The binder covers a largely hydrophobic surface on a glutamate--tRNA ligase family protein from Bacilli, where helices and strands meet loops bearing charged side chains. The sequence shown may be one domain of the protein.

Target: GGEPYTIRMRVPENVTYEFEDLVRGPVTFESKDIGDWVLVKANGIPTYNYAVVLDDHFMEISHVFRGEEHLSNTPKQMMIFDAFGWEYPRFGHMTLIIN

Starting antibody Fv: VH: QVQLVQSGAEVKKPGSSVKVSCKASGGTSNLLSMGWVRQAPGQGLEWVGSVIPFVGTENYARKFQGRVTITADKSSNIAYMELTSLRFEDTAVYYCARMFQFFPGRKKRNNKDGETVWGQGTTVTVSS VL: QSALTQPPSASGSPGQSVTISCTGTYNDFGNSNLLSWYQQHAGKVPKLMIFEVSKRGSGVPDRFSGSKSGNTASLTVSGLQAEDEADYYCSSFDITVPISVFGGGTKLTVL

Predicted structure:
Amino acid sequence: GGEPYTIRMRVPENVTYEFEDLVRGPVTFESKDIGDWVLVKANGIPTYNYAVVLDDHFMEISHVFRGEEHLSNTPKQMMIFDAFGWEYPRFGHMTLIIN
Amino acid sequence: QVQLVQSGAEVKKPGSSVKVSCKASGGTSNLLSMGWVRQAPGQGLEWVGSVIPFVGTENYARKFQGRVTITADKSSNIAYMELTSLRFEDTAVYYCARMFQFFPGRKKRNNKDGETVWGQGTTVTVSS
Amino acid sequence: QSALTQPPSASGSPGQSVTISCTGTYNDFGNSNLLSWYQQHAGKVPKLMIFEVSKRGSGVPDRFSGSKSGNTASLTVSGLQAEDEADYYCSSFDITVPISVFGGGTKLTVL
């Protein structure tokens, strides 16, 4: 194909992603509920979830606390950690309080 | 502990094909991180390719595009590398490996990475 | 083609330090820290010595260290011992392509 192209994550079929969230307790996602997503843009720049995993791994982040709107990003990030054989950080997803 | 055991040596004629197997045992089931590396006699290490976890690119070195197919069978925990249209310069030892530069093998949940290993190598000789 | 450049040989006397360089392009180093060093004794399978630039592999003595600056990675072997005589290869992985490349190898001789 043409020189510029996207790299997409191959979402495994029939896989259950589960983790023990530090705030919410057990959380489960089925791979069938995770839509297609782009890993690397055509310009060669990693997308958000890829960049976050790389940063977290190389900065040796052990705990990730974030707003609950990021909860659905977790299985995408787990896919990337799995692809590299890296250990997951501990995740915690909170309801943000807005004054 | 992880062990990678490869199929035995092969002697092949130019133009034929070879399929090398690599069985992982001893605590890993993640074949997605397996890579293939070869070494011609007296030469350095050369990346061939890996099992493909991404879409939109080939996880094979450019020089092998169109001639190599790398697959994995999760049920048997065996990875395969098939190289077709063999040439004399394909004579080499072919290694499978779980290496960091080849998407290192996933550690078990809550286990440290210490299970990245190389197979014993499979000698492929292309001779007329 | 995009092979990493290593000196073909290096040498040192027992007890000395030797540094082996590995030079690549921006695409080889500027996009990731997935850089490794492998040791291969004659007739043996390669052994991982350093991963992620500076982390030692399992069972690797602390006299082996790695670093990277710009497009050049370095493996330093201090307190040289006869057993360190081997071929050494750097390797990197480009996270945006994704492919691996190897250097051409450096034969380390202990005098």

All structures and binding outcomes here come from computation, and none is measured. Binder residues carry H: for the heavy chain or L: for the light chain, numbered sequentially along each rather than by an antibody scheme. Residues without a prefix belong to the target.

At the start, CDR-H2 lies against the strand containing Ile7 and Met9, CDR-H3 reaches Phe84, and the light chain covers helical residues Tyr50, Leu54, His57 and Phe58. Each trial modifies the working design, the best so far, and is compared with it.

## Trial 1

In CDR-H2, H:Gly56 only grazes Tyr5, Thr6 and Ile7; in CDR-L1, L:Asn33 rests against Phe58. What is the expected binding outcome of H:Gly56Asp with L:Asn33Gln?

Prediction: Probably improved binding, and both substitutions enter the working design. H:Asp56 forms a salt bridge with Arg10, L:Gln33 stays against Phe58, and H:Phe54 gains a backbone hydrogen bond with Arg10. Charge pairing plausibly helps, although neither substitution is tested alone.

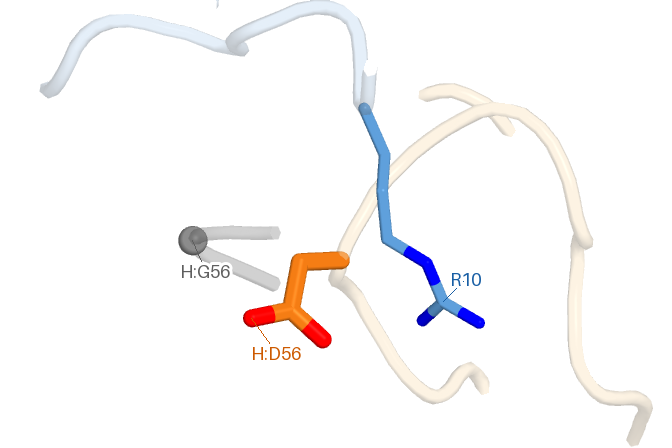
H:Gly56Asp beside Arg10, with the old side chain gray, the new one orange and target residues blue. Dashes in these pictures mark polar contacts in a single prediction; the discussion ignores those that don't recur across predictions.

## Trial 2

H:Arg106 in CDR-H3 lies against Glu87, while L:Leu34 in CDR-L1 contacts Phe58 and Phe84. Is the variant with H:Arg106Trp and L:Leu34Arg predicted to be the better binder?

Prediction: No, far worse. The complex cannot be modelled reliably, so new contacts are unknown. Removing a positive charge near Glu87 and placing one against aromatic rings could each contribute.

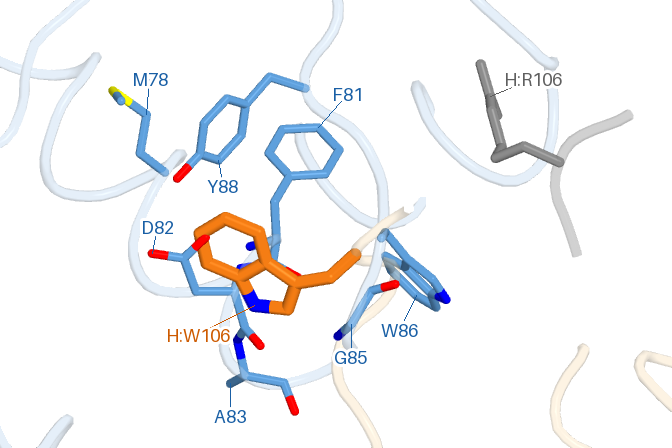
H:Arg106Trp overlaid on the earlier pose, with target residues including Phe81, Asp82 and Trp86.

## Trial 3

H:Phe54 in CDR-H2 nestles among Met9, Leu39, Ala83 and Phe84, with its backbone bonded to Arg10. H:Lys108 in CDR-H3 has no lasting target contact. Should H:Phe54Tyr with H:Lys108Glu be avoided?

Prediction: Yes, computed binding drops sharply, and no dependable pose emerges. The added hydroxyl may suit those nonpolar surroundings poorly, but the charge reversal could equally be responsible.

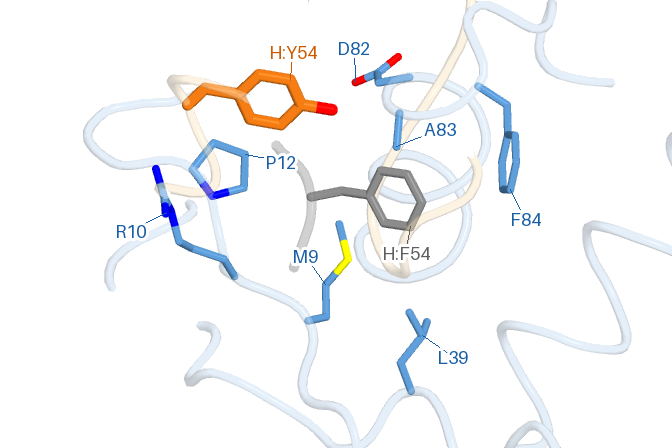
H:Phe54Tyr overlaid on the earlier pose, with Met9, Leu39, Ala83 and Phe84.

## Trial 4

H:Lys108, with no steady hold on the target, now changes alone. True or false: H:Lys108Tyr would favor binding.

Prediction: False; it is expected to disfavor binding strongly, and the binder's placement becomes uncertain. Contacts do not explain this. Since glutamate here also accompanies a large loss, lysine may support the loop's shape or charge.

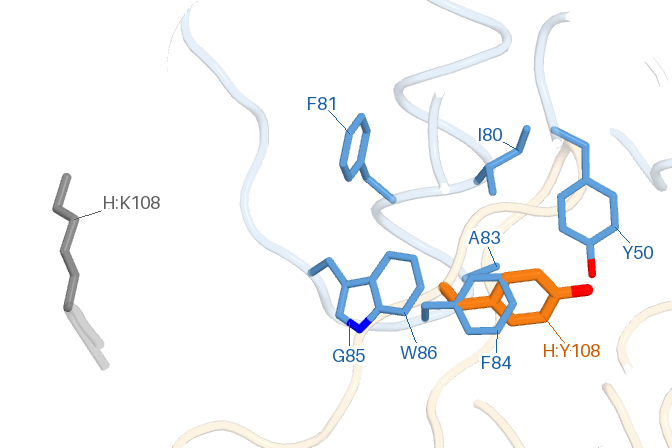
H:Lys108Tyr overlaid on the earlier pose, with target residues including Ile80, Phe84 and Trp86.

## Trial 5

L:Leu34 sits against the rings of Phe58 and Phe84. What is the expected binding outcome of L:Leu34Lys?

Prediction: Probably much diminished binding, without a trustworthy pose. Burying a charge means giving up favorable interactions with water, which likely makes lysine, like arginine in trial 2, a poor match for this hydrophobic patch.

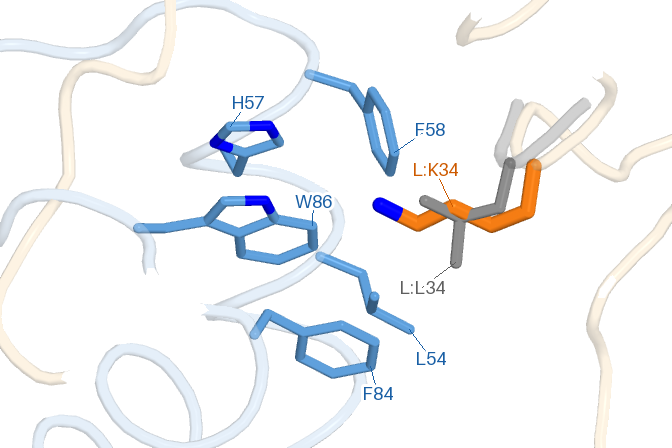
L:Leu34Lys overlaid on the earlier pose, with Leu54, His57, Phe58, Phe84 and Trp86.

## Trial 6

H:Phe54 occupies the patch around Met9 and Leu39. In CDR-L3, L:Ile95 contacts Tyr50 and Leu54, and its backbone hydrogen-bonds to Tyr50. Is the variant with H:Phe54His and L:Ile95Met predicted to bind better?

Prediction: No, far worse, and its pose is unresolved. Histidine is smaller and more polar than phenylalanine, and methionine is more flexible than isoleucine. Either might loosen the hydrophobic fit.

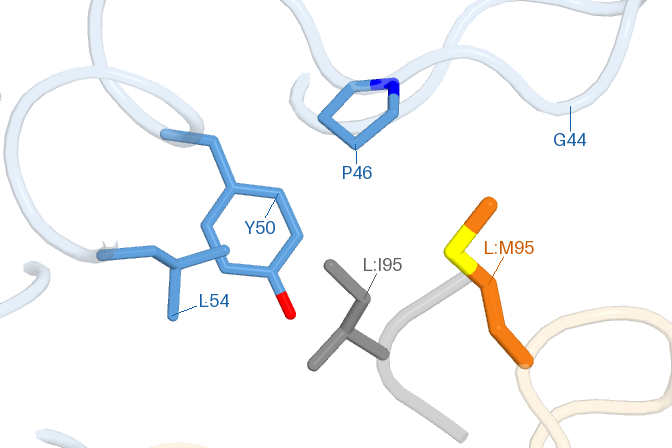
L:Ile95Met overlaid on the earlier pose, with Gly44, Pro46, Tyr50 and Leu54.

## Trial 7

H:Phe54 touches Met9, Leu39, Ala83 and Phe84, while L:Leu34 touches Phe58 and Phe84. Should H:Phe54Thr with L:Leu34Met be avoided?

Prediction: Yes, modelled binding drops. H:Thr54 keeps the backbone bond with Arg10 but loses the hydrophobic contacts. L:Met34 retains Phe58 and Phe84 and also reaches Trp86. The missing ring is the likelier cause, though the pairing leaves that unproven.

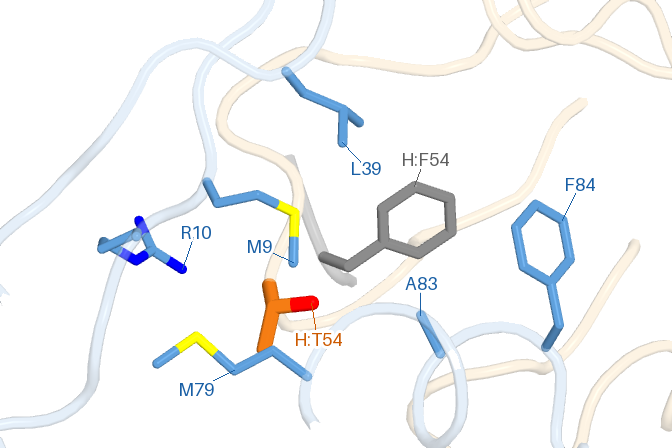
H:Phe54Thr with Met9, Arg10, Leu39, Met79, Ala83 and Phe84.

## Trial 8

H:Gln101 in CDR-H3 leans on Phe84, and L:Gln33 on Phe58. True or false: H:Gln101Tyr with L:Gln33Tyr would favor binding.

Prediction: False; the pair is expected to disfavor binding. H:Tyr101 only brushes Ala83 and Phe84, while L:Tyr33 still meets Phe58. H:Val55 gains a backbone hydrogen bond to Arg10, but the rigid rings may fit less readily than the flexible glutamines.

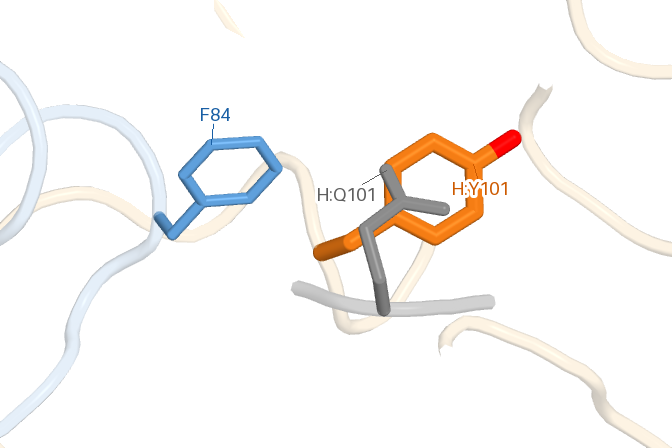
H:Gln101Tyr beside Phe84.

## Trial 9

H:Arg109 in CDR-H3 lies along Glu87 and forms a salt bridge with it. What is the expected binding outcome of H:Arg109Tyr?

Prediction: Probably much diminished binding, with no reliable placement of the binder. Neutral tyrosine cannot replace the charge pairing with Glu87, which may help steady the loop in this design.

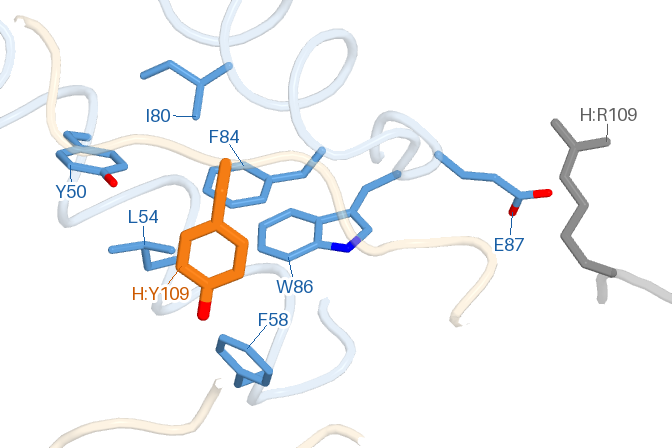
H:Arg109Tyr overlaid on the earlier pose, with target residues including Phe84, Trp86 and Glu87.

## Trial 10

H:Arg106 touches Glu87. L:Glu52 in CDR-L2 hydrogen-bonds to His57 and rests against both His57 and Phe58. Is the variant with H:Arg106Asn and L:Glu52Leu predicted to be the better binder?

Prediction: No, far worse, and the modelled arrangement is too uncertain to interpret. Leucine's side chain cannot hydrogen-bond to His57, and asparagine offers Glu87 no opposite charge. Their separate effects are unknown.

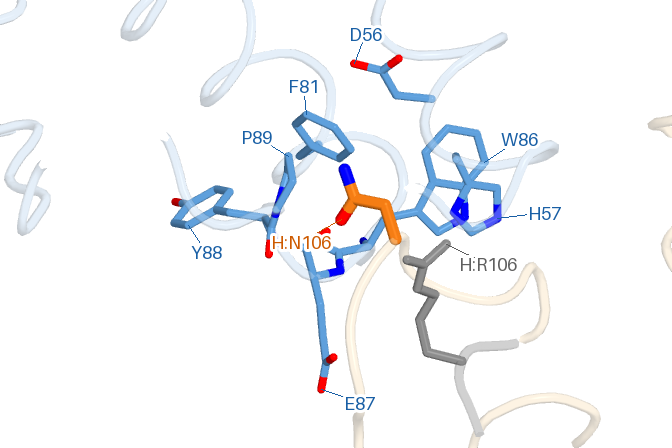
H:Arg106Asn overlaid on the earlier pose, with target residues including Trp86, Glu87 and Tyr88.

## Trial 11

Within CDR-H3, H:Pro104 makes no persistent target contact, while H:Arg109 pairs with Glu87. Should H:Pro104Tyr with H:Arg109Tyr be avoided?

Prediction: Yes, computed binding falls steeply, leaving no credible pose. H:Arg109Tyr does this alone in trial 9, so the result says little about the proline, except that tyrosine there provides no rescue.

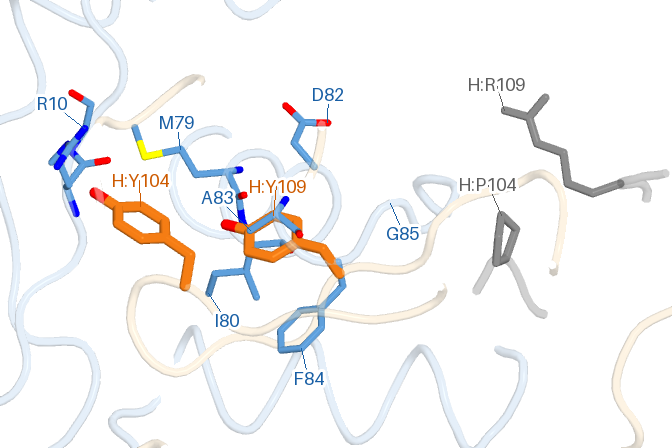
H:Pro104Tyr and H:Arg109Tyr overlaid on the earlier pose, with target residues including Arg10, Asp82 and Phe84.

## Trial 12

H:Phe54 lies among Met9, Leu39, Ala83 and Phe84, and nearby H:Asp56 forms a salt bridge with Arg10. True or false: H:Phe54His with H:Asp56Gln would favor binding.

Prediction: False; a large loss is expected, and the pose is indeterminate. CDR-H2 gives up both hydrophobic bulk and negative charge. Histidine also features in trial 6, which casts suspicion on it without isolating it.

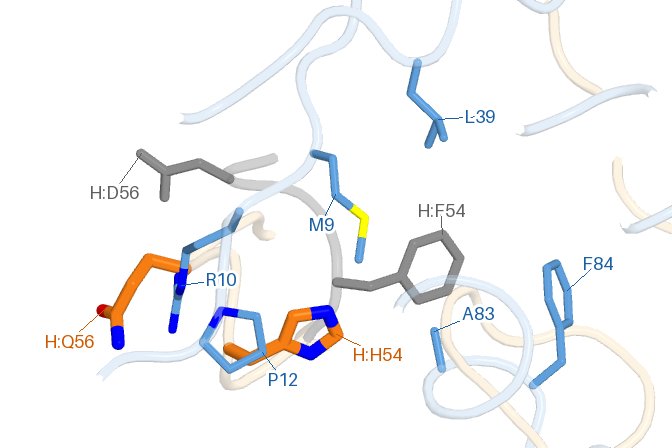
H:Phe54His and H:Asp56Gln overlaid on the earlier pose, with Met9, Arg10, Leu39 and Phe84.

## Trial 13

L:Glu52 bonds to His57 beside Phe58, while L:Phe93 in CDR-L3 contacts Phe84. What is the expected binding outcome of L:Glu52Ile with L:Phe93Leu?

Prediction: Probably much diminished binding, again without a dependable model of the complex. As in trial 10, a nonpolar side chain replaces the partner of His57, suggesting that this hydrogen bond matters. Losing the ring beside Phe84 may also hurt.

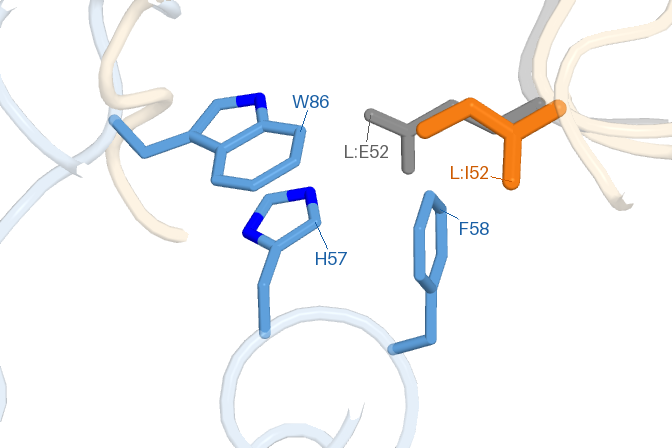
L:Glu52Ile overlaid on the earlier pose, with His57, Phe58 and Trp86.

## Trial 14

H:Phe102 in CDR-H3 just skims Ala83, and L:Leu35 in CDR-L1 has no consistent target contact. Is the variant with H:Phe102Lys and L:Leu35Val predicted to bind better?

Prediction: Yes, predicted better, and both substitutions join the working design. H:Lys102 only grazes Gly85 and L:Val35 makes no steady contact, but the pose shifts. H:Ser33 gains a hydrogen bond to the Ala83 backbone, H:Phe54 trades Ala83 for Pro12 and Met79, and H:Val55 leaves Ile7. The benefit seems indirect and cannot be assigned to either substitution.

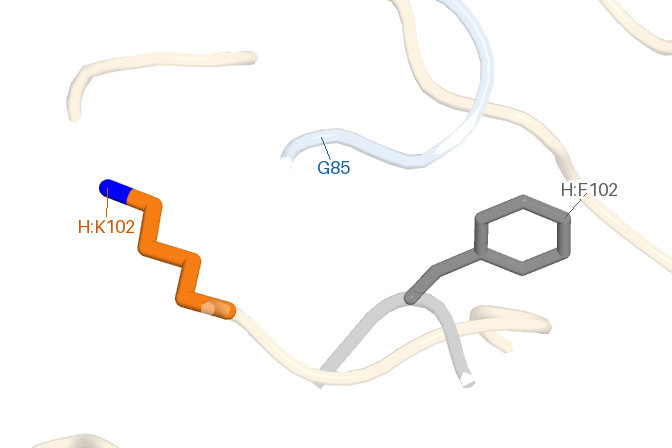
H:Phe102Lys beside Gly85, with the old binder overlaid on the new pose.

## Trial 15

L:Lys55 in CDR-L2 forms a salt bridge with Glu60, and L:Thr96 in CDR-L3 sits against Gly44 and Pro46. Should L:Lys55Arg with L:Thr96Met be avoided?

Prediction: Yes, modelled binding drops greatly. L:Arg55 preserves the salt bridge, and L:Met96 keeps Pro46 but loses Gly44. Compact threonine may suit this target loop better, although such modest contact changes hardly explain so large a loss.

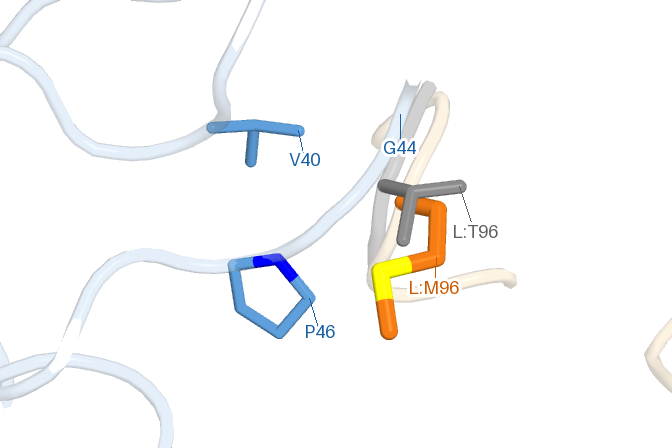
L:Thr96Met with Val40, Gly44 and Pro46.

## Trial 16

L:Pro98 in CDR-L3 touches Ile7. True or false: L:Pro98Phe would favor binding.

Prediction: True, binding is expected to improve, and the working design takes this substitution. L:Phe98 keeps Ile7 and extends to Leu39 and Tyr50, probably covering hydrophobic surface that proline cannot reach. H:Phe54 moves from Pro12 and Met79 back to Ala83 and Phe84, H:Val55 regains Ile7, and H:Ser33 loses its hydrogen bond.

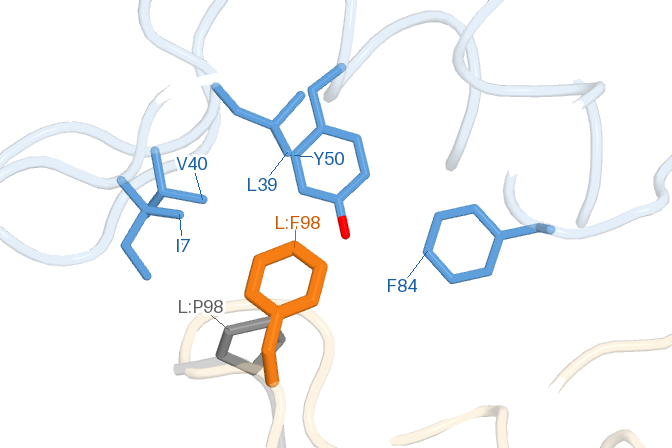
L:Pro98Phe with Ile7, Leu39, Val40, Tyr50 and Phe84.

## Trial 17

L:Ile95 rests on Leu54, with its backbone hydrogen-bonded to Tyr50. What is the expected binding outcome of L:Ile95Leu?

Prediction: Probably unchanged binding, so isoleucine stays. L:Leu95 keeps both interactions and adds side-chain contact with Tyr50, Phe58 and Phe84. Meanwhile, H:Phe54 trades Phe84 for Pro12 and Met79, and H:Val55 loses Ile7 and its bond to Arg10. The gains and losses may cancel.

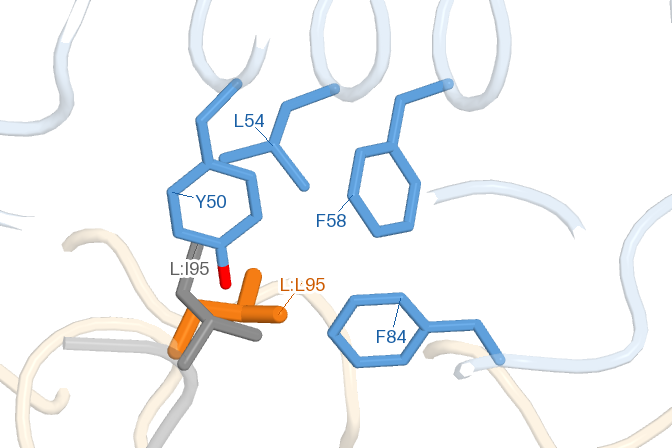
L:Ile95Leu with Tyr50, Leu54, Phe58 and Phe84.

## The resulting design

The best design comes from trial 16 and carries H:Gly56Asp, H:Phe102Lys, L:Asn33Gln, L:Leu35Val and L:Pro98Phe. It is predicted to bind far better than the starting antibody, with a confidently modelled interface.

Final sequence: VH: QVQLVQSGAEVKKPGSSVKVSCKASGGTSNLLSMGWVRQAPGQGLEWVGSVIPFVDTENYARKFQGRVTITADKSSNIAYMELTSLRFEDTAVYYCARMFQKFPGRKKRNNKDGETVWGQGTTVTVSS VL: QSALTQPPSASGSPGQSVTISCTGTYNDFGNSQLVSWYQQHAGKVPKLMIFEVSKRGSGVPDRFSGSKSGNTASLTVSGLQAEDEADYYCSSFDITVFISVFGGGTKLTVL

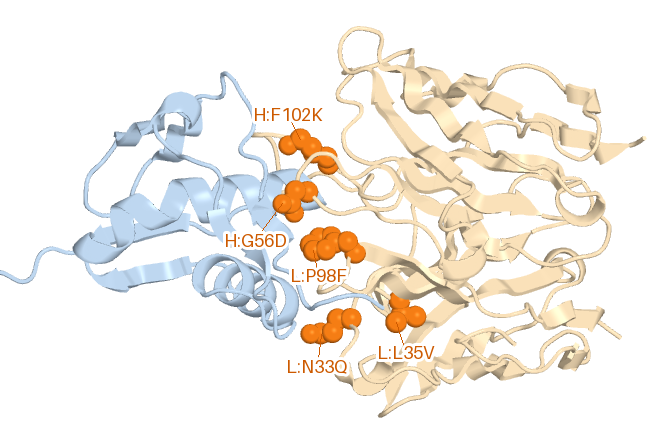
The final complex, with the target pale blue, the binder pale orange and side chains differing from the start as orange spheres.

## What this target wants

The predictions favor hydrophobic coverage. Phenylalanine at L:98, the only improvement isolated to one substitution, spans Ile7, Leu39 and Tyr50. Phenylalanine also appears to suit H:54, against Met9, Ala83 and Phe84, though its replacements always come paired. L:34 favors an uncharged, nonpolar side chain beside Phe58, and L:95 accepts isoleucine or leucine against Leu54.

Polar contacts border this surface. The models support keeping glutamate at L:52 for His57 and Trp86, and preserving CDR-H2's hydrogen bonds with Arg8 and Arg10. Aspartate is retained at H:56, although it finally bonds to the Arg8 backbone rather than pairing with Arg10.

The predictions argue against positive charge at L:34 and against tyrosine in place of H:Lys108 or H:Arg109, even though neither residue is among the final interface contacts. Paired results also counsel caution with smaller or more polar residues at H:54, nonpolar ones at L:52, and replacing H:Arg106, L:Lys55 or L:Thr96.